Mutating a nanobody against COMM domain-containing protein 3

The target was COMM domain-containing protein 3 from Paramecium.

Target sequence: MNIQETKNIPEEVAKGLGQLAKDPFTQQNFDKLSKCVFMNLAGEENNTKILDQLNSEPLTNELFNLILLFTVQCIKLQLMEIEISTNLYDYGFDQTIVDGYIKKFTQFKQFVNDPDNAIIAANFESKIGFNYLVDVDWQQEIVVSSKYANKVYQEIYKIQLHTKSTDNKDKDIVFKCTLPQLIEINNQLGIMVKNIESSSDLKHLK

Starting nanobody sequence: QVQLQESGGGLVQAGGSLRLSCAASGSDDGFFFMGWYRQAPGKQREFVAISLSVGTSYAGSVKGRFTISRDNAKNTVYLQMNSLEPEDTAVYYCNVLEDSTDYWGQGTQVTVSA

A model of the two together, with the target as the first chain:
Amino acid sequence: MNIQETKNIPEEVAKGLGQLAKDPFTQQNFDKLSKCVFMNLAGEENNTKILDQLNSEPLTNELFNLILLFTVQCIKLQLMEIEISTNLYDYGFDQTIVDGYIKKFTQFKQFVNDPDNAIIAANFESKIGFNYLVDVDWQQEIVVSSKYANKVYQEIYKIQLHTKSTDNKDKDIVFKCTLPQLIEINNQLGIMVKNIESSSDLKHLK
Amino acid sequence: QVQLQESGGGLVQAGGSLRLSCAASGSDDGFFFMGWYRQAPGKQREFVAISLSVGTSYAGSVKGRFTISRDNAKNTVYLQMNSLEPEDTAVYYCNVLEDSTDYWGQGTQVTVSA
């Protein structure tokens, strides 16, 4: 075995999952969110339905991102199923959740390890590397229901992030959000920028 | 709550073709992994094919001869089997993974005569 670097899940991911495992929301929704994670990693075009059902819950995005990062690291580190299970048990997940995750992981690995899916596997490997933002495009969409079913006017914003990986491959990240979600994203980004600008680590970049 | 119904099996001569269908119901969120497995008498159930909307994967023994496809509006997965060989003789099972549980259909017999 090549021991060139740690074979451990990053501490922030492990601690985050361990903290969230204590919340009933996590125990109730881990299976659904992990399904969404594997759909996202596989490149499923219609992979946001589950997230849309849970998007009003405060922990949805945090739990999704932690499961995504955990999954990516399990694949990158080539962890065996017993190692993956041990980590999830250590975080506080029960056998039902662990078994369900392992089943999804195994089916996903078979999918990406097929040579015919090499383009999908290469796109997955780019998600492991750091991607940097080059440009952003957006489009407003309005969803309208019929008069006789249920009149709903919903503004949806399609955001397209144009990114490049550290090996200079282009990748677009597309997501849809509501106006309140977009405002929250903007507010959080603004807070982050202010905190970064007041740090001595960034003074040389101005 | 998840129910699977296979159809399309039968007897066929070597070199012939069959198309299997599996209609699935009982998922609130739709099915992500839909696939086919098979089991010959006295052998373990083995993987044949799996489908997602953006791609497919096949067992090496069936690549180039079998094609999996799906109709998400009907929650139905298909297996087109061409150039059938006697070694393809087995009970073919539809599989979905939902709510941490593998669900299996009743199976449909495919028999390939020499």

Every structure and binding outcome described here was predicted, and nothing was measured.

The first design changed binder Leu97 (numbered sequentially along the chain) to Tyr and was predicted to weaken binding. This CDR3 leucine lay against target Lys103, Lys104 and Gln107. The variant could not be placed reliably on the target, leaving the cause unclear, and the starting sequence remained the current lead.

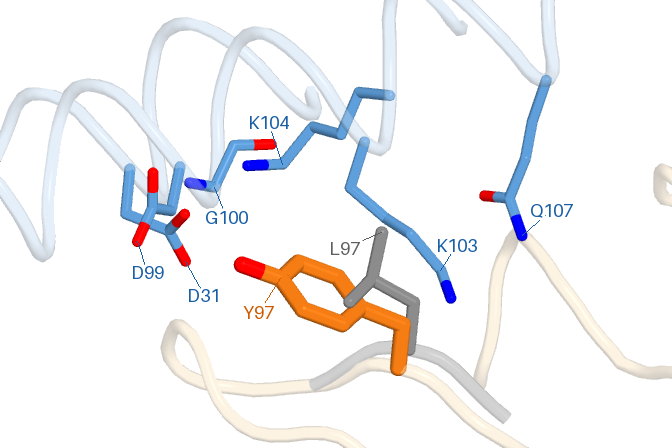
Binder Leu97 to Tyr near target Lys103, Lys104 and Gln107, with the old side chain gray, the new one orange and target residues blue. Dashes in these pictures mark polar contacts in a single prediction; the text goes by what most predictions agree on, which may be fewer bonds.

Mutating Ser57 to Thr in CDR2 was predicted to be neutral. Both residues touched target Phe111 and hydrogen-bonded to Asp114. Threonine preserved the hydroxyl, its extra methyl group apparently added little, and serine stayed.

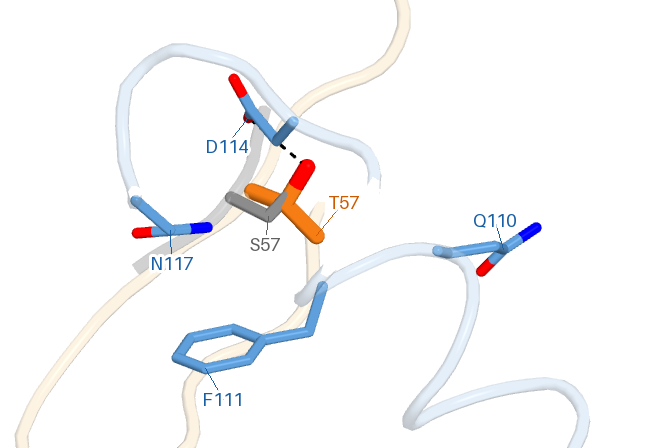
Binder Ser57 to Thr beside target Phe111 and Asp114.

Binder Leu97 to Gly was predicted to be strongly deleterious. Glycine left no side chain to meet target Lys103, Lys104 and Gln107, and may also have loosened the loop, although there was no dependable model of the complex to confirm either effect.

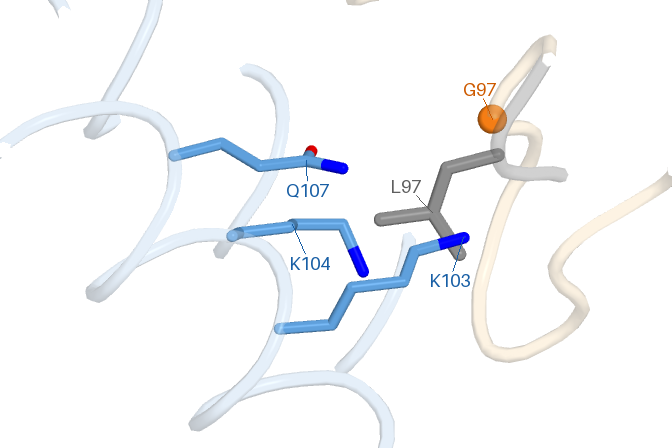
Binder Leu97 to Gly with target Lys103, Lys104 and Gln107.

The next design, Tyr58 to Ala in CDR2, was predicted to strengthen binding and became the current lead. Position 58 hydrogen-bonded to target Asp114 through its backbone, so the bond survived removal of the ring. Neighboring binder Ser57 gained a hydrogen bond to target Gln110, suggesting that the smaller residue let this segment settle more favorably.

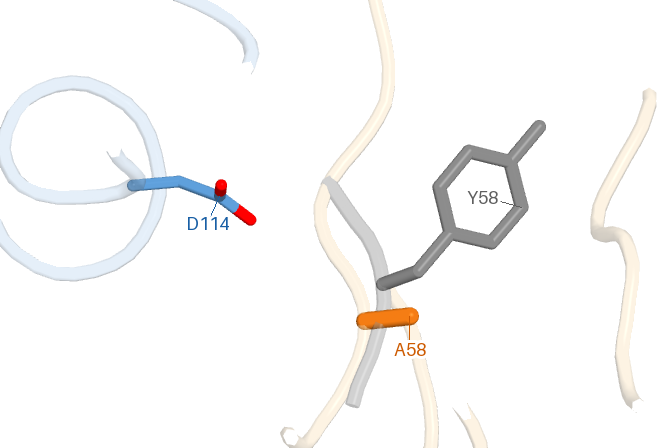
Binder Tyr58 to Ala next to target Asp114.

Changing Phe32 to Trp in CDR1 left predicted binding about the same, and the mutation was set aside. Phenylalanine rested on target Phe38, Met39, Ala42 and Glu44. Tryptophan kept Phe38 and Met39 but exchanged the others for Lys35 and Lys104, while binder Val54 reached target Phe111. The larger ring seemed to redistribute packing without improving it.

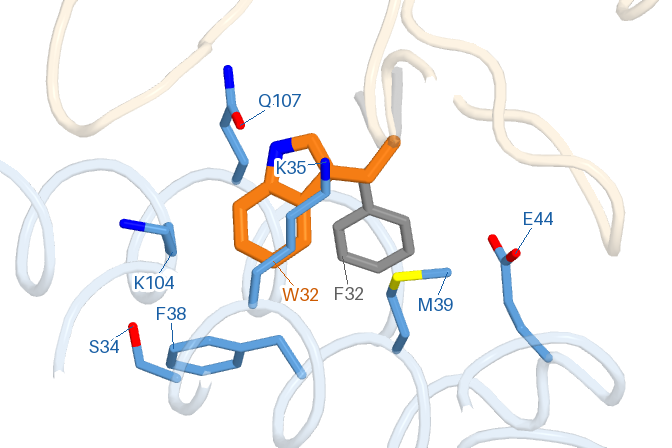
Binder Phe32 to Trp among target Lys35, Phe38, Met39, Glu44 and Lys104.

In CDR3, Ser100 to Asp was predicted to be beneficial and joined Ala58 in the current lead. Serine had hydrogen-bonded to target Asp31. Aspartate made a backbone hydrogen bond there, packed against target Asp31, Thr96 and Gly100, and formed a salt bridge with Lys104. Binder Phe33 and Leu52 also gained contact with target Phe111 and Glu44, respectively. Together these gains presumably outweighed the repulsion between the nearby aspartates.

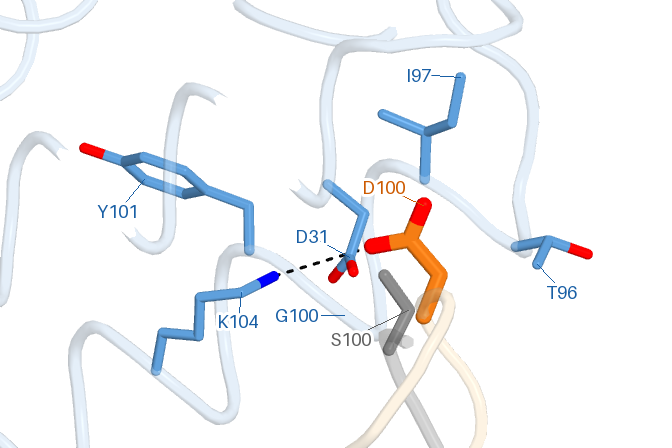
Binder Ser100 to Asp with target Asp31, Thr96, Gly100 and Lys104.

Weaker binding was predicted for Asp29 to Gly in CDR1. The aspartate had leaned on target Ile50, whereas glycine made no lasting contact. Even a charged side chain can supply useful packing, and its loss, perhaps with added loop flexibility, probably accounted for the decline.

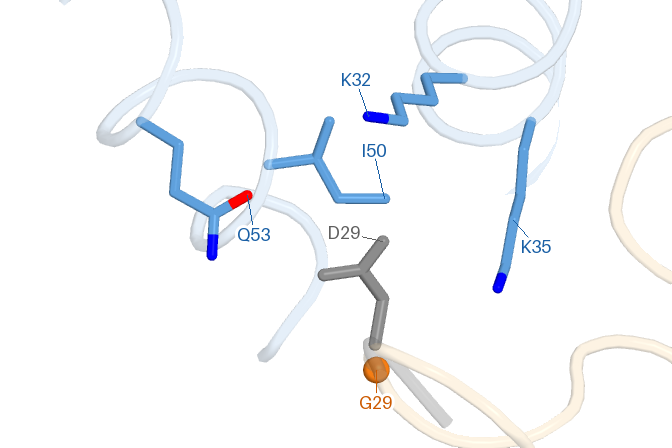
Binder Asp29 to Gly near target Ile50 and Gln53.

Binder Leu97 to Tyr, now in the presence of Ala58 and Asp100, was predicted to weaken binding greatly. In the current lead, leucine touched target Gly100, Lys103 and Lys104. The bulkier ring may have been hard to accommodate in this background, but its placement was too uncertain to tell.

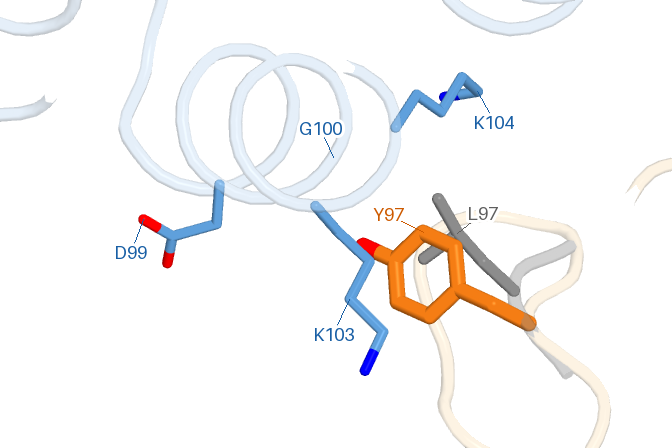
Binder Leu97 to Tyr beside target Gly100, Lys103 and Lys104.

At the same position, Leu97 to Asp was predicted to be deleterious. Despite the surrounding lysines, the short acidic side chain only grazed target Lys35, Lys104 and Gln107. Binder Asn95 gained a hydrogen bond to target Lys103, but binder Phe33 and Leu52 lost their packing on target Phe111 and Glu44, and binder Asp99 lost a backbone hydrogen bond to target Asp31. Complementary charge seemed a poor substitute for leucine's packing.

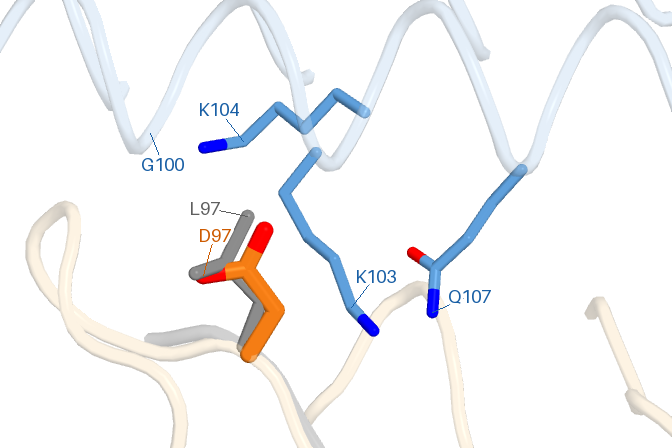
Binder Leu97 to Asp with target Lys103, Lys104 and Gln107.

Mutation of Leu52 to Asn in CDR2 was predicted to strengthen binding. Asparagine retained leucine's contacts with target Glu44 and Phe111 and added a hydrogen bond to Glu44, so an amide likely suited this partly charged spot better than a hydrocarbon. Binder Asp28 gained a backbone hydrogen bond to target Lys49, and binder Phe32 gained packing on target Ala42 and Glu44, while binder Asp100 lost touch with target Gly100. The current lead now carried Asn52, Ala58 and Asp100.

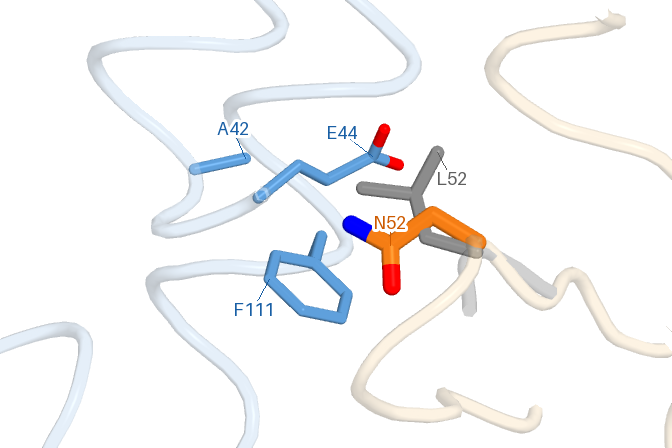
Binder Leu52 to Asn near target Ala42, Glu44 and Phe111.

Binder Ser57 to Ala was predicted to make little difference and was not kept. Alanine gave up serine's hydrogen bonds to target Gln110 and Asp114 but sat against Phe111 and Asp114. Among other shifts, binder Tyr37 and Asn95 formed hydrogen bonds to target Gln110 and Gln107, respectively, which may have compensated.

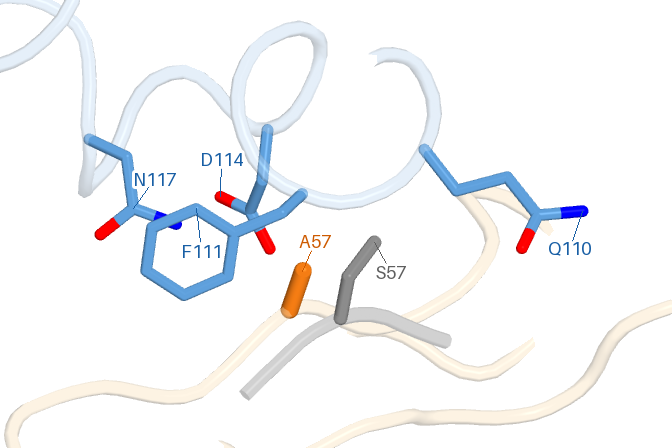
Binder Ser57 to Ala beside target Gln110, Phe111 and Asp114.

A large loss of binding was predicted for Phe33 to Ile in CDR1. The phenyl ring spanned Gln107, Phe108 and Phe111 on a target helix, whereas isoleucine missed Phe108. Contacts also shifted elsewhere, with binder Asp28 losing target Lys49 and binder Phe32 losing target Lys35. Hydrophobicity alone appeared insufficient without the ring's reach and flat shape.

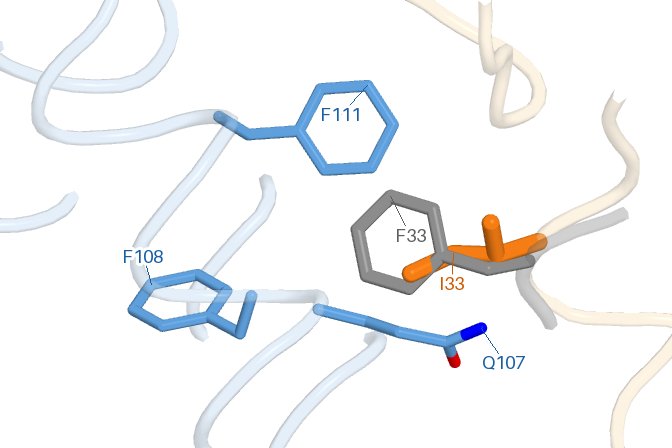
Binder Phe33 to Ile with target Gln107, Phe108 and Phe111.

Changing binder Phe33 to Gln was predicted to be severely deleterious. No trustworthy bound arrangement emerged, but a flexible, polar side chain would plausibly be a poor partner for the aromatic rings of target Phe108 and Phe111.

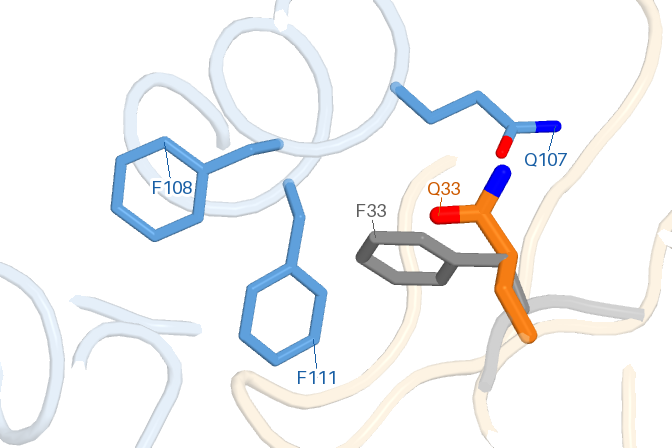
Binder Phe33 to Gln, overlaid on the earlier design's pose, near target Gln107, Phe108 and Phe111.

Binder Phe33 to Tyr was predicted to weaken binding sharply. Only a hydroxyl had been added to the ring that met target Gln107, Phe108 and Phe111. That group may have lacked room or a hydrogen-bonding partner, though the modelled complex was too uncertain to show this.

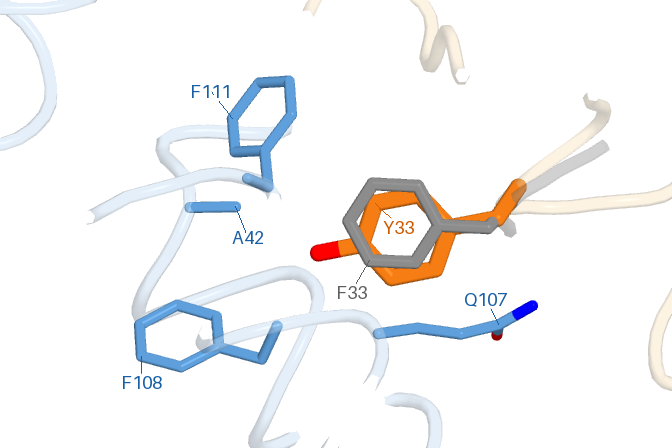
Binder Phe33 to Tyr among target Ala42, Gln107, Phe108 and Phe111.

The design with binder Phe33 changed to Val was predicted to bind more weakly. Like isoleucine, valine kept target Gln107 and Phe111 but lost Phe108, and binder Ala58 also lost its backbone hydrogen bond to target Asp114. The contacts did not explain why valine cost less than isoleucine.

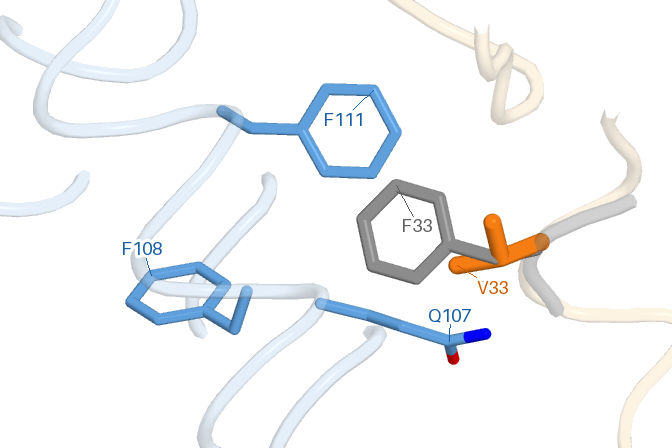
Binder Phe33 to Val beside target Gln107, Phe108 and Phe111.

Back in CDR3, Leu97 to Glu was predicted to be highly deleterious. Leucine had packed against target Lys103 and Lys104, and the variant yielded no reliable complex. As with aspartate, nearby lysines did not ensure that an acid would fit, perhaps because this position faced their hydrocarbon stems rather than their charged tips.

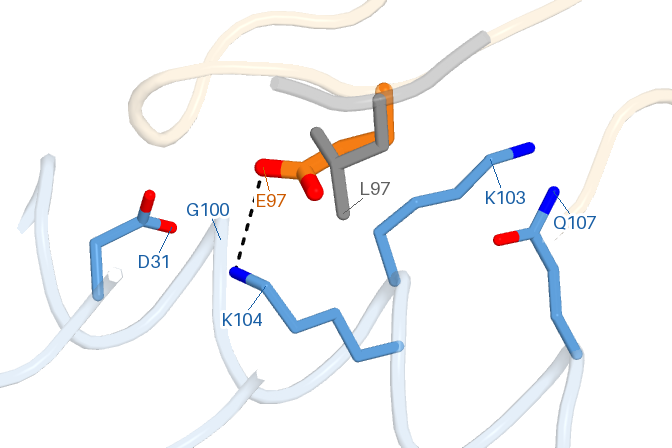
Binder Leu97 to Glu near target Lys103 and Lys104.

Binder Leu97 to Tyr, now in the presence of Asn52, Ala58 and Asp100, was predicted to strengthen binding and became the current lead. Where leucine had touched target Lys103 and Lys104, tyrosine lay on Gly100 and Lys103, plausibly using the space that glycine leaves on a helix. Binder Asp29 gained a hydrogen bond to target Gln53, and binder Asp99 was no longer close to the like charge of target Asp31, although the bond from binder Asp28 to target Lys49 disappeared. Only Asn52 distinguished this design from the previous Tyr97 variant, suggesting that a CDR2 mutation had altered what CDR3 could accommodate. The contacts did not reveal how.

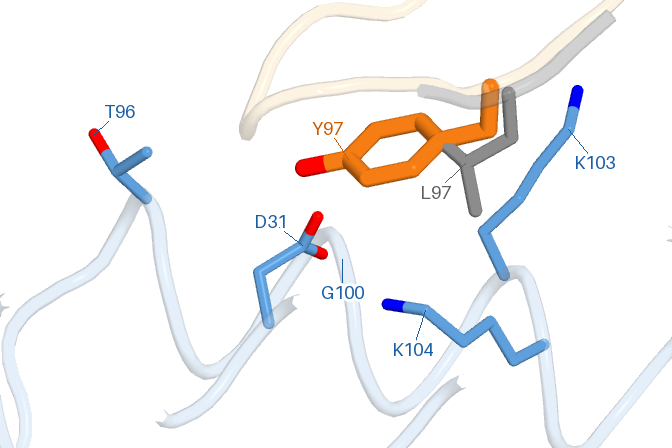
Binder Leu97 to Tyr with target Gly100, Lys103 and Lys104.

In CDR1, Phe32 to Tyr was predicted to weaken binding drastically. Phenylalanine had nestled among target Lys35, Phe38, Met39, Ala42 and Glu44, and the variant's position on the target was unresolved. Since the larger tryptophan had been tolerated in an earlier background, the hydroxyl at the ring's tip was a likelier cause than bulk alone.

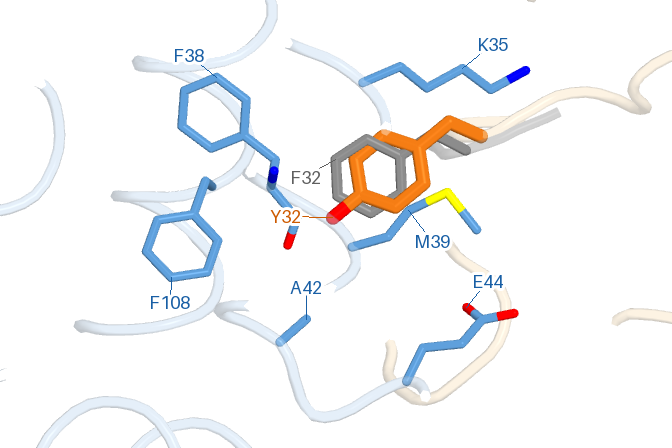
Binder Phe32 to Tyr among target Lys35, Phe38, Met39, Ala42 and Glu44.

The best design combined Leu52 to Asn, Tyr58 to Ala, Leu97 to Tyr and Ser100 to Asp. It gave a well-defined modelled interface and was predicted to bind far more strongly than the starting nanobody.

Final sequence: QVQLQESGGGLVQAGGSLRLSCAASGSDDGFFFMGWYRQAPGKQREFVAISNSVGTSAAGSVKGRFTISRDNAKNTVYLQMNSLEPEDTAVYYCNVYEDDTDYWGQGTQVTVSA

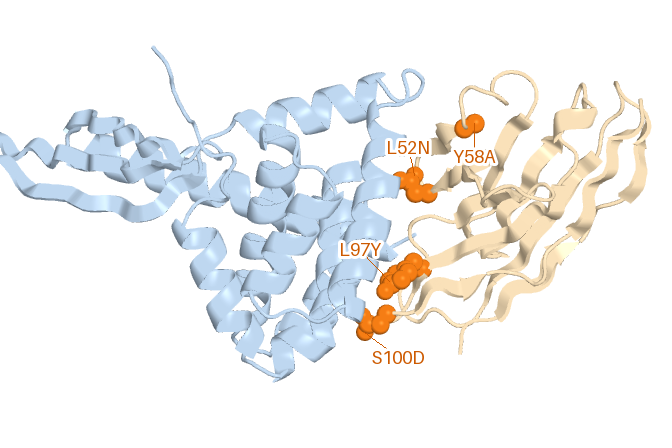
The whole final complex, with the target pale blue, the binder pale orange and side chains that differ from the start as orange spheres.

Overall, the predictions favored phenylalanine at binder positions 32 and 33, the former against target Phe38 and Met39 and the latter against Phe108 and Phe111. Around these rings, they favored an amide at binder position 52 for target Glu44, a small residue at 58, whose backbone met target Asp114, and aspartates at 29 and 100. Binder position 57 accepted serine, threonine or alanine. Salt bridges from binder Lys63 to target Asp114 and Asp116, binder Glu98 to target Lys35, and binder Asp102 to target Lys103 were present at both start and finish, but were never tested by mutation.

The predictions disfavored tyrosine at binder positions 32 and 33, branched or polar replacements at 33, glycine at 29 or 97, and acids at 97. That position called for a substantial uncharged side chain against target Lys103, with tyrosine preferred over leucine only once Asn52 was in place.